Student: The target is the toxin RelE. Where does the antibody Fv sit on it?

Target sequence: MDYKIKFLKNVTEKDLPSLPIKIESRVNKAIQERLTVDPVNLGEPLYHSFKGFRRLRVGDYRIMYCADTTKHEVTIVTIGHRDTIYEKALKVLKNHVFQ

Starting Fv: VH: EVQLVESGGGLVQPGGSLRLSCAASGFTLSDGQMNWVRQAPGKGLEWVGEIKPKSQGGTTHYAESVKGRFTISRDDSKNSLYLQMNSLKTEDTAVYYCARPGSFLVRVGGKIRRTAPWGQGTTVTVSS VL: DIVMTQTPLSLSVTPGQPASISCKSSQSLDEDDDVTLLNWVLQKPGQSPQRLIYEVSNRDSGVPDRFSGSGSGTDFTLKISRVEAEDVGVYYCMQLERRVTFGQGTKLEIK

Tutor: It covers a mostly helical, lysine-rich stretch from about Phe7 to Lys29. Every structure and outcome here is computed, and none comes from a binding experiment. Target residues have no prefix, while H: and L: mark the antibody's heavy and light chains, each numbered sequentially.

Student: H:Gln33, in CDR-H1, rests against Ile21. What comes of changing H:glutamine 33 to tryptophan?

Tutor: The variant ranks far worse than the start, which remains the current lead. It yields no reliable bound structure, so I can only infer that the large indole has too little room beside Ile21.

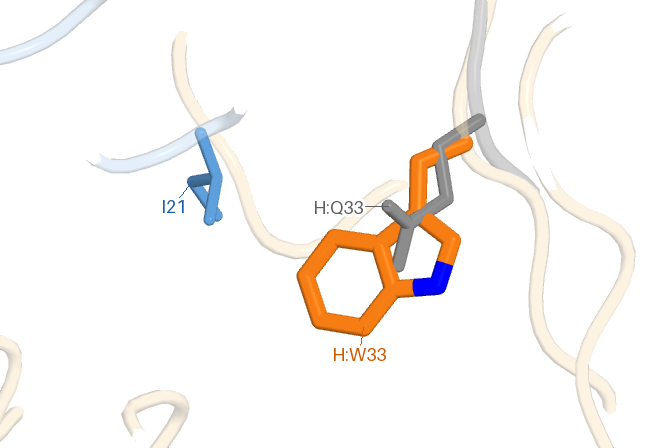
H:glutamine 33 to tryptophan beside Ile21, with the old side chain in gray, the new one in orange and the target in blue. Dashes in these pictures mark polar contacts in a single prediction; the text goes by what most predictions agree on, which may be fewer bonds.

Student: In CDR-H2, H:Gln56 hydrogen-bonds to the Ser18 backbone and leans on Pro20. What about H:glutamine 56 to tryptophan?

Tutor: Computed binding goes down sharply, and the glutamine stays. The antibody cannot be placed with confidence. A rigid ring probably cannot reach that backbone as the slim, flexible amide does.

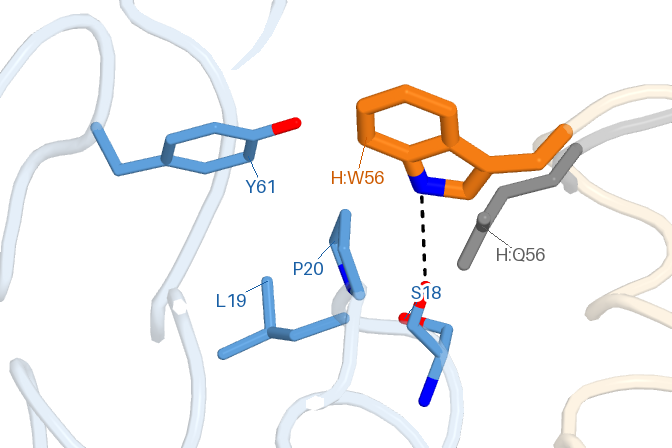
H:glutamine 56 to tryptophan, with Ser18, Leu19, Pro20 and Tyr61.

Student: L:Val35, in CDR-L1, nestles among Lys22, Ser25, Arg26 and Lys29, and its backbone hydrogen-bonds to Lys22. How does L:valine 35 to glutamine fare?

Tutor: It is expected to reduce affinity greatly and is dropped. Its contacts are uncertain. Lysine and arginine have hydrocarbon stems beneath their charges, which likely suit a compact nonpolar neighbor better than a longer polar one.

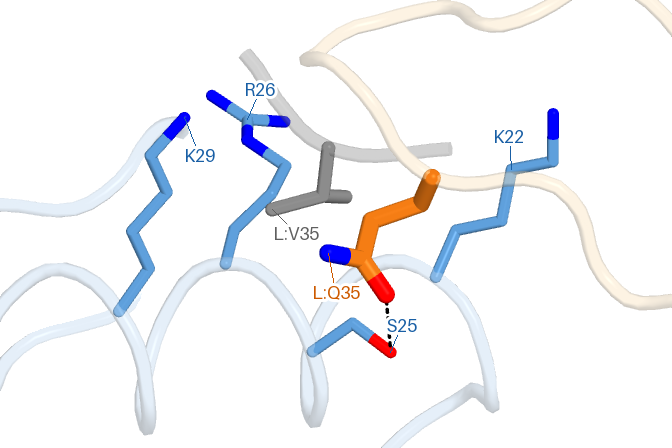
L:valine 35 to glutamine among Lys22, Ser25, Arg26 and Lys29.

Student: And at the same spot, L:valine 35 to tryptophan?

Tutor: The predicted effect is strongly negative, again with no trustworthy pose, so valine stays. Both replacements are larger than valine, suggesting that size and shape matter here, whatever the polarity.

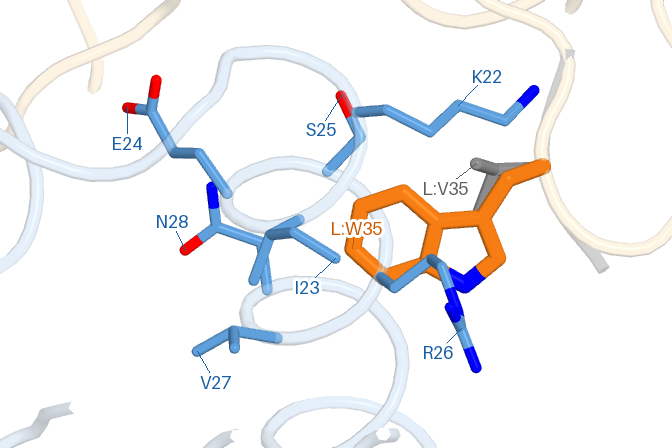
L:valine 35 to tryptophan, laid onto the earlier design's pose beside Lys22 through Asn28.

Student: H:Asp31, in CDR-H1, forms a salt bridge with Lys14 and a backbone-to-backbone hydrogen bond with Ser18. What does H:aspartate 31 to glutamate do?

Tutor: It ranks better and becomes the current lead. The Ser18 bond persists, while the side chain now lies against Lys14 without the salt bridge. The extra methylene may allow a more comfortable fit along the lysine.

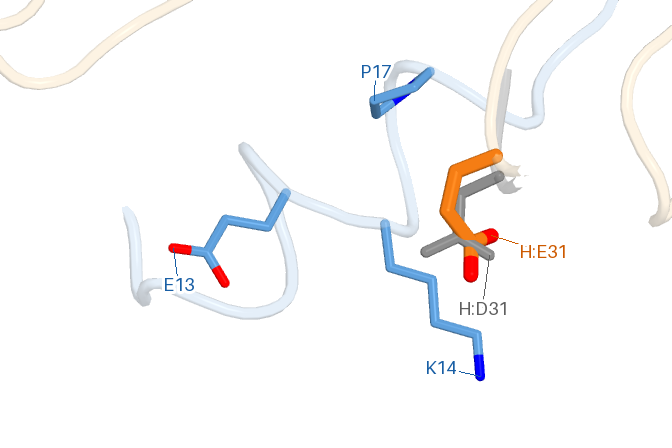
H:aspartate 31 to glutamate near Glu13, Lys14 and Pro17.

Student: In CDR-H3, H:Arg107 hydrogen-bonds to the Phe7 backbone. What about H:arginine 107 to glutamine?

Tutor: This is expected to enhance affinity, and it joins H:Glu31 in the current lead. Glutamine keeps the backbone bond, settles against Phe7 and Thr12, and hydrogen-bonds to Thr12. The shorter amide seems to fit more closely, and shedding a positive charge may help on this basic surface.

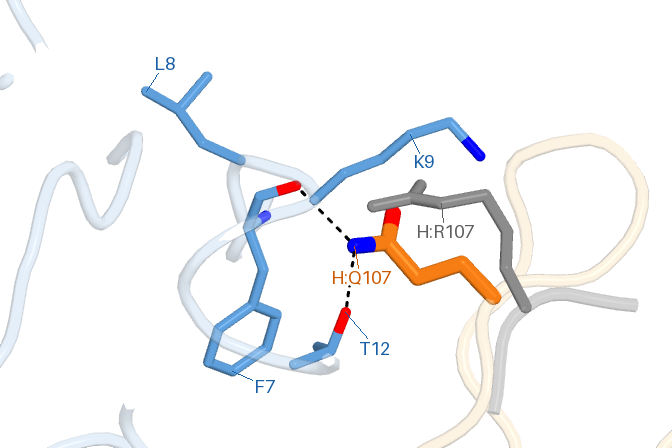
H:arginine 107 to glutamine, with Phe7, Leu8, Lys9 and Thr12.

Student: H:Pro53, in CDR-H2, sits against Ser18. How does H:proline 53 to histidine compare?

Tutor: It is predicted to be highly deleterious and is not kept. Histidine touches Ser18 and hydrogen-bonds to its backbone, but the antibody shifts. Contacts appear with Ile5, Glu13 and Asn28, while H:Glu31 loses Lys14 and Ser18, and H:Ser55 loses its bond to the Ser18 backbone. Proline's small, rigid ring probably helps hold the original arrangement.

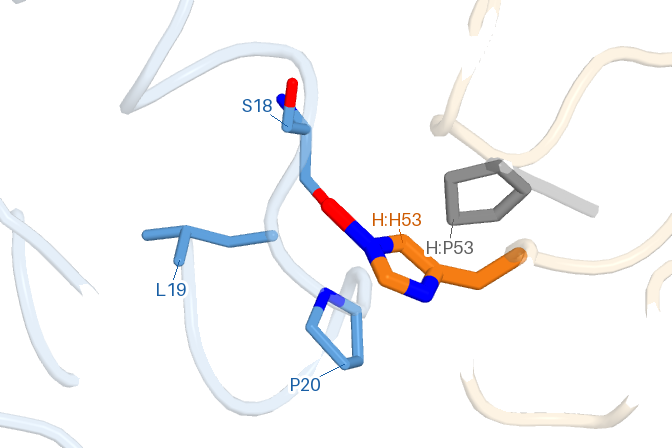
H:proline 53 to histidine near Ser18, Leu19 and Pro20, with the old binder laid onto the new pose.

Student: L:Leu37, in CDR-L1, presses against Ile21 and Lys22. What follows from L:leucine 37 to alanine?

Tutor: Computed binding goes down steeply, so leucine stays. No dependable complex emerges, but a lone methyl group would presumably leave a gap over Ile21 and the stem of Lys22.

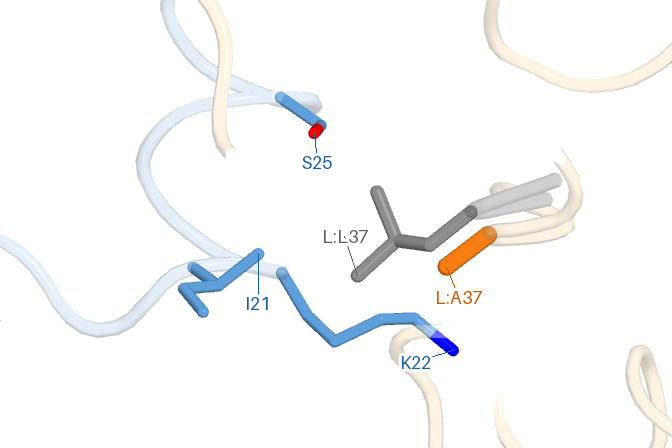
L:leucine 37 to alanine beside Ile21, Lys22 and Ser25.

Student: H:Arg114, in CDR-H3, only grazes Asn28. What about H:arginine 114 to leucine?

Tutor: That variant ranks much worse and is set aside. Leucine and H:Leu105 both gain packing against Asn28, and the loop reaches Ile5, while H:Ser55 loses its bond to the Ser18 backbone. These contacts do not readily explain so large a drop.

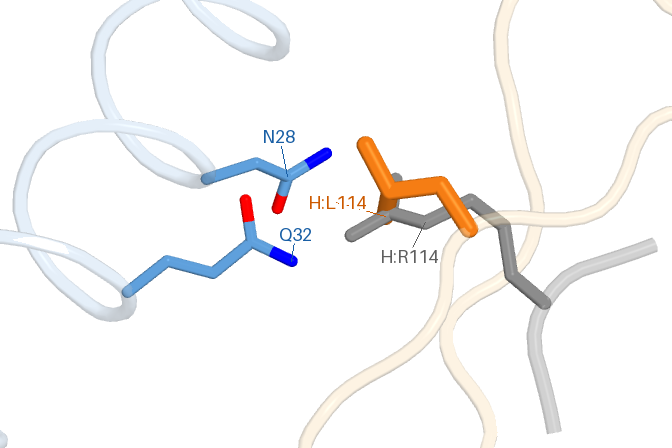
H:arginine 114 to leucine, with Asn28 and Gln32.

Student: In the same loop, H:Pro101 lies against Ile21. How does H:proline 101 to alanine do?

Tutor: The predicted effect is large and negative, leaving the current lead in place. Alanine hardly reaches Ile21, and L:Val35 loses contact with Lys29. The proline ring may both cover Ile21 and set the shape of the loop.

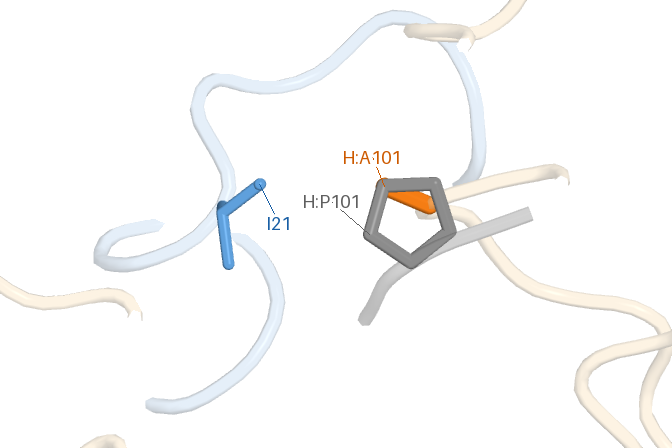
H:proline 101 to alanine beside Ile21.

Student: H:Glu31 touches Lys14 and shares a backbone hydrogen bond with Ser18. With H:Gln107 now present, what does H:glutamate 31 to aspartate do?

Tutor: The reversal is expected to reduce affinity substantially, so glutamate stays. Aspartate makes the same contacts, although H:Gln107 no longer packs against Phe7. The direction agrees with the earlier comparison, but the size is hard to explain from the contacts.

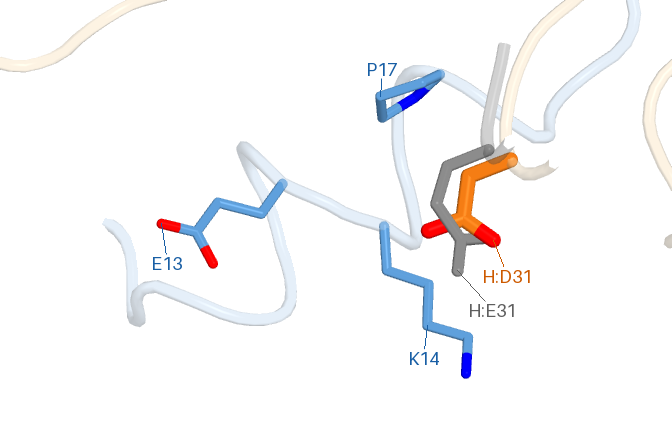
H:glutamate 31 to aspartate near Glu13, Lys14 and Pro17.

Student: Next door, H:Gly32 just brushes Pro17. What about H:glycine 32 to asparagine?

Tutor: Computed binding goes up, making this the current lead. Asparagine itself still only brushes Pro17. Elsewhere, H:Arg100 gains a hydrogen bond to the Pro17 backbone, and H:Ser103 bonds to Asn28 through both backbone and side chain. Meanwhile H:Pro101 loses its packing with Ile21, as do H:Leu105 and H:Gln107 with Phe7. The benefit thus looks indirect, perhaps from a resettling of CDR-H3.

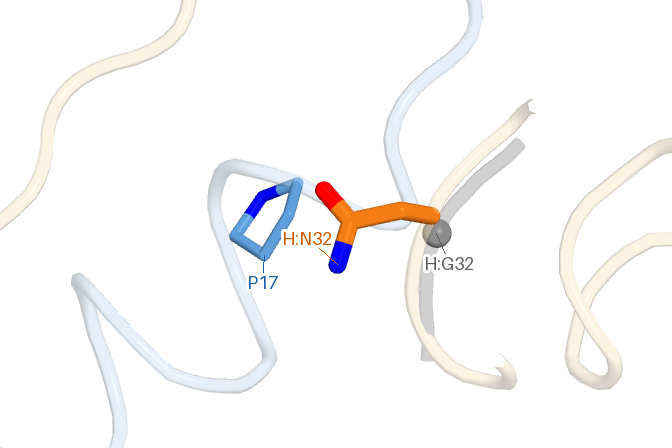
H:glycine 32 to asparagine beside Pro17.

Student: H:Leu105, in CDR-H3, now rests on Asn28. How does H:leucine 105 to serine fare?

Tutor: It is predicted to be strongly deleterious, and leucine is retained. Serine makes only glancing contact with Thr12, Leu16 and Asn28. The hydrogen bonds from H:Ser103 to Asn28 and from H:Gln107 to Phe7 also vanish, so leucine's bulk probably braces its polar neighbors.

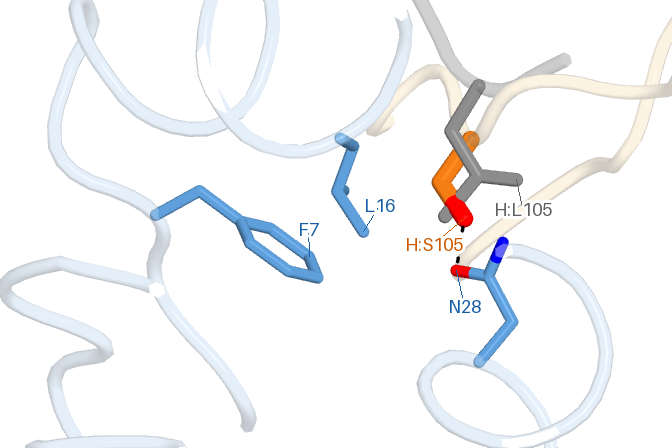
H:leucine 105 to serine, with Phe7, Leu16 and Asn28.

Student: H:Glu31 still meets Lys14 and the Ser18 backbone. What comes of H:glutamate 31 to threonine?

Tutor: The change is predicted to be roughly neutral, and the current lead keeps glutamate. Threonine preserves those contacts, hydrogen-bonds to the Glu13 backbone and adds a bond from its own backbone to Ser18. Negative charge therefore seems dispensable. Glutamate and threonine may both offer Lys14 more nonpolar surface than aspartate does.

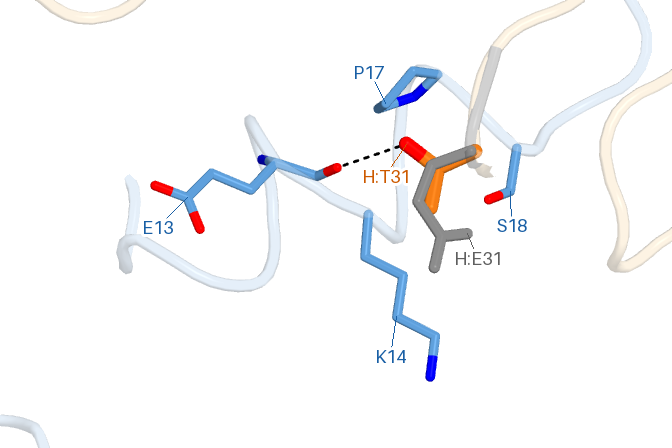
H:glutamate 31 to threonine among Glu13, Lys14, Pro17 and Ser18.

Student: L:Asp30, in CDR-L1, forms a salt bridge with Lys22. What about L:aspartate 30 to glutamate?

Tutor: It ranks about the same and is not carried forward. The bridge gives way to a hydrogen bond from the glutamate's backbone to Lys22, and L:Asp33 replaces L:Asp34 as the salt-bridge partner of Arg26. This acidic loop appears able to redistribute its pairings at little cost.

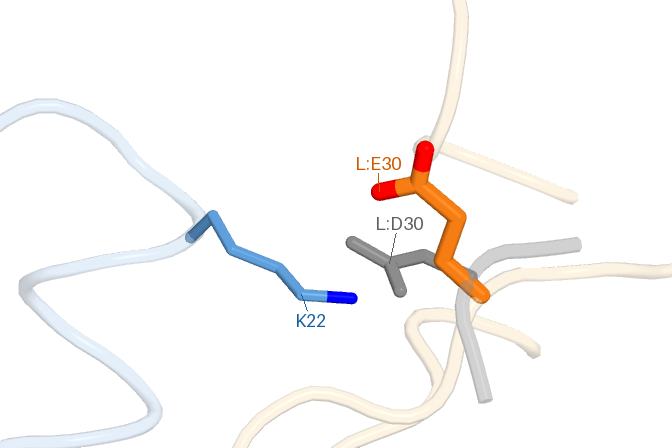
L:aspartate 30 to glutamate beside Lys22.

Student: H:Ser103, in CDR-H3, touches Ser25 and hydrogen-bonds to Asn28. What does H:serine 103 to arginine do?

Tutor: The predicted effect is negative, so serine stays. Arginine lies against Asn28, without the hydrogen bonds or the Ser25 contact. A small hydroxyl side chain likely lets the loop approach the helix more closely.

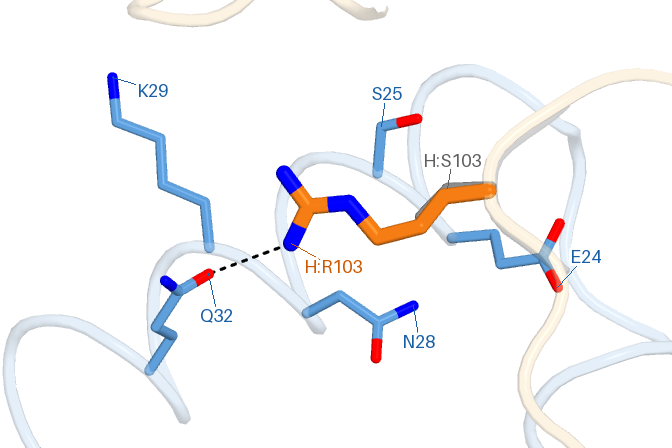
H:serine 103 to arginine, with Glu24, Ser25, Asn28, Lys29 and Gln32.

Student: Which design is best overall?

Tutor: The one combining H:aspartate 31 to glutamate, H:glycine 32 to asparagine and H:arginine 107 to glutamine. It ranks far better than the start, and its interface is predicted with confidence.

Final Fv: VH: EVQLVESGGGLVQPGGSLRLSCAASGFTLSENQMNWVRQAPGKGLEWVGEIKPKSQGGTTHYAESVKGRFTISRDDSKNSLYLQMNSLKTEDTAVYYCARPGSFLVQVGGKIRRTAPWGQGTTVTVSS VL: DIVMTQTPLSLSVTPGQPASISCKSSQSLDEDDDVTLLNWVLQKPGQSPQRLIYEVSNRDSGVPDRFSGSGSGTDFTLKISRVEAEDVGVYYCMQLERRVTFGQGTKLEIK

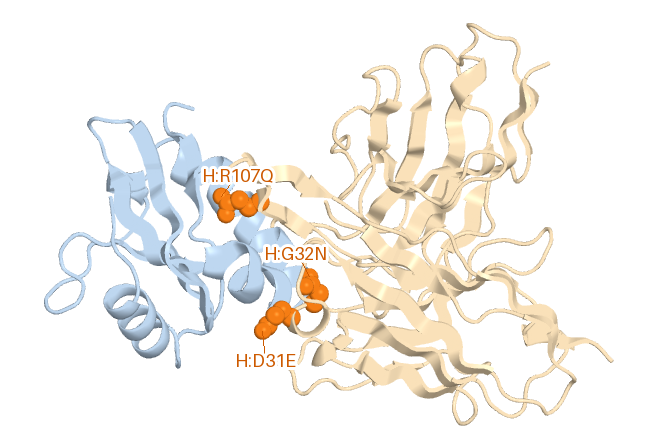
The whole final complex, with RelE in pale blue, the Fv in pale orange and the side chains that differ from the start as orange spheres.

Student: So what does this target want from a binder?

Tutor: The predictions favor closely fitted nonpolar side chains along the helix from Ile21 to Lys29: compact L:Val35, with the fuller L:Leu37 and H:Leu105. Acidic residues meet the charges there, with L:Asp30, L:Asp33 and L:Glu97 at Lys22 and L:Asp34 at Arg26, while basic H:Arg100 pairs with Glu24.

They also favor neutral hydrogen-bonding groups: H:Ser55 and H:Gln56 at the Ser18 backbone, H:Ser103 at Asn28, and H:Gln107 at Phe7 and Thr12. In CDR-H1 they prefer glutamate or threonine at position 31, followed by H:Asn32 and H:Gln33.

They argue against aspartate in place of H:Glu31, against enlarging H:Gln33, H:Gln56, H:Ser103 or L:Val35, and against shrinking either leucine. H:Pro53, H:Pro101 and H:Arg114 also rank well above the replacements tried, even where a replacement makes new contacts.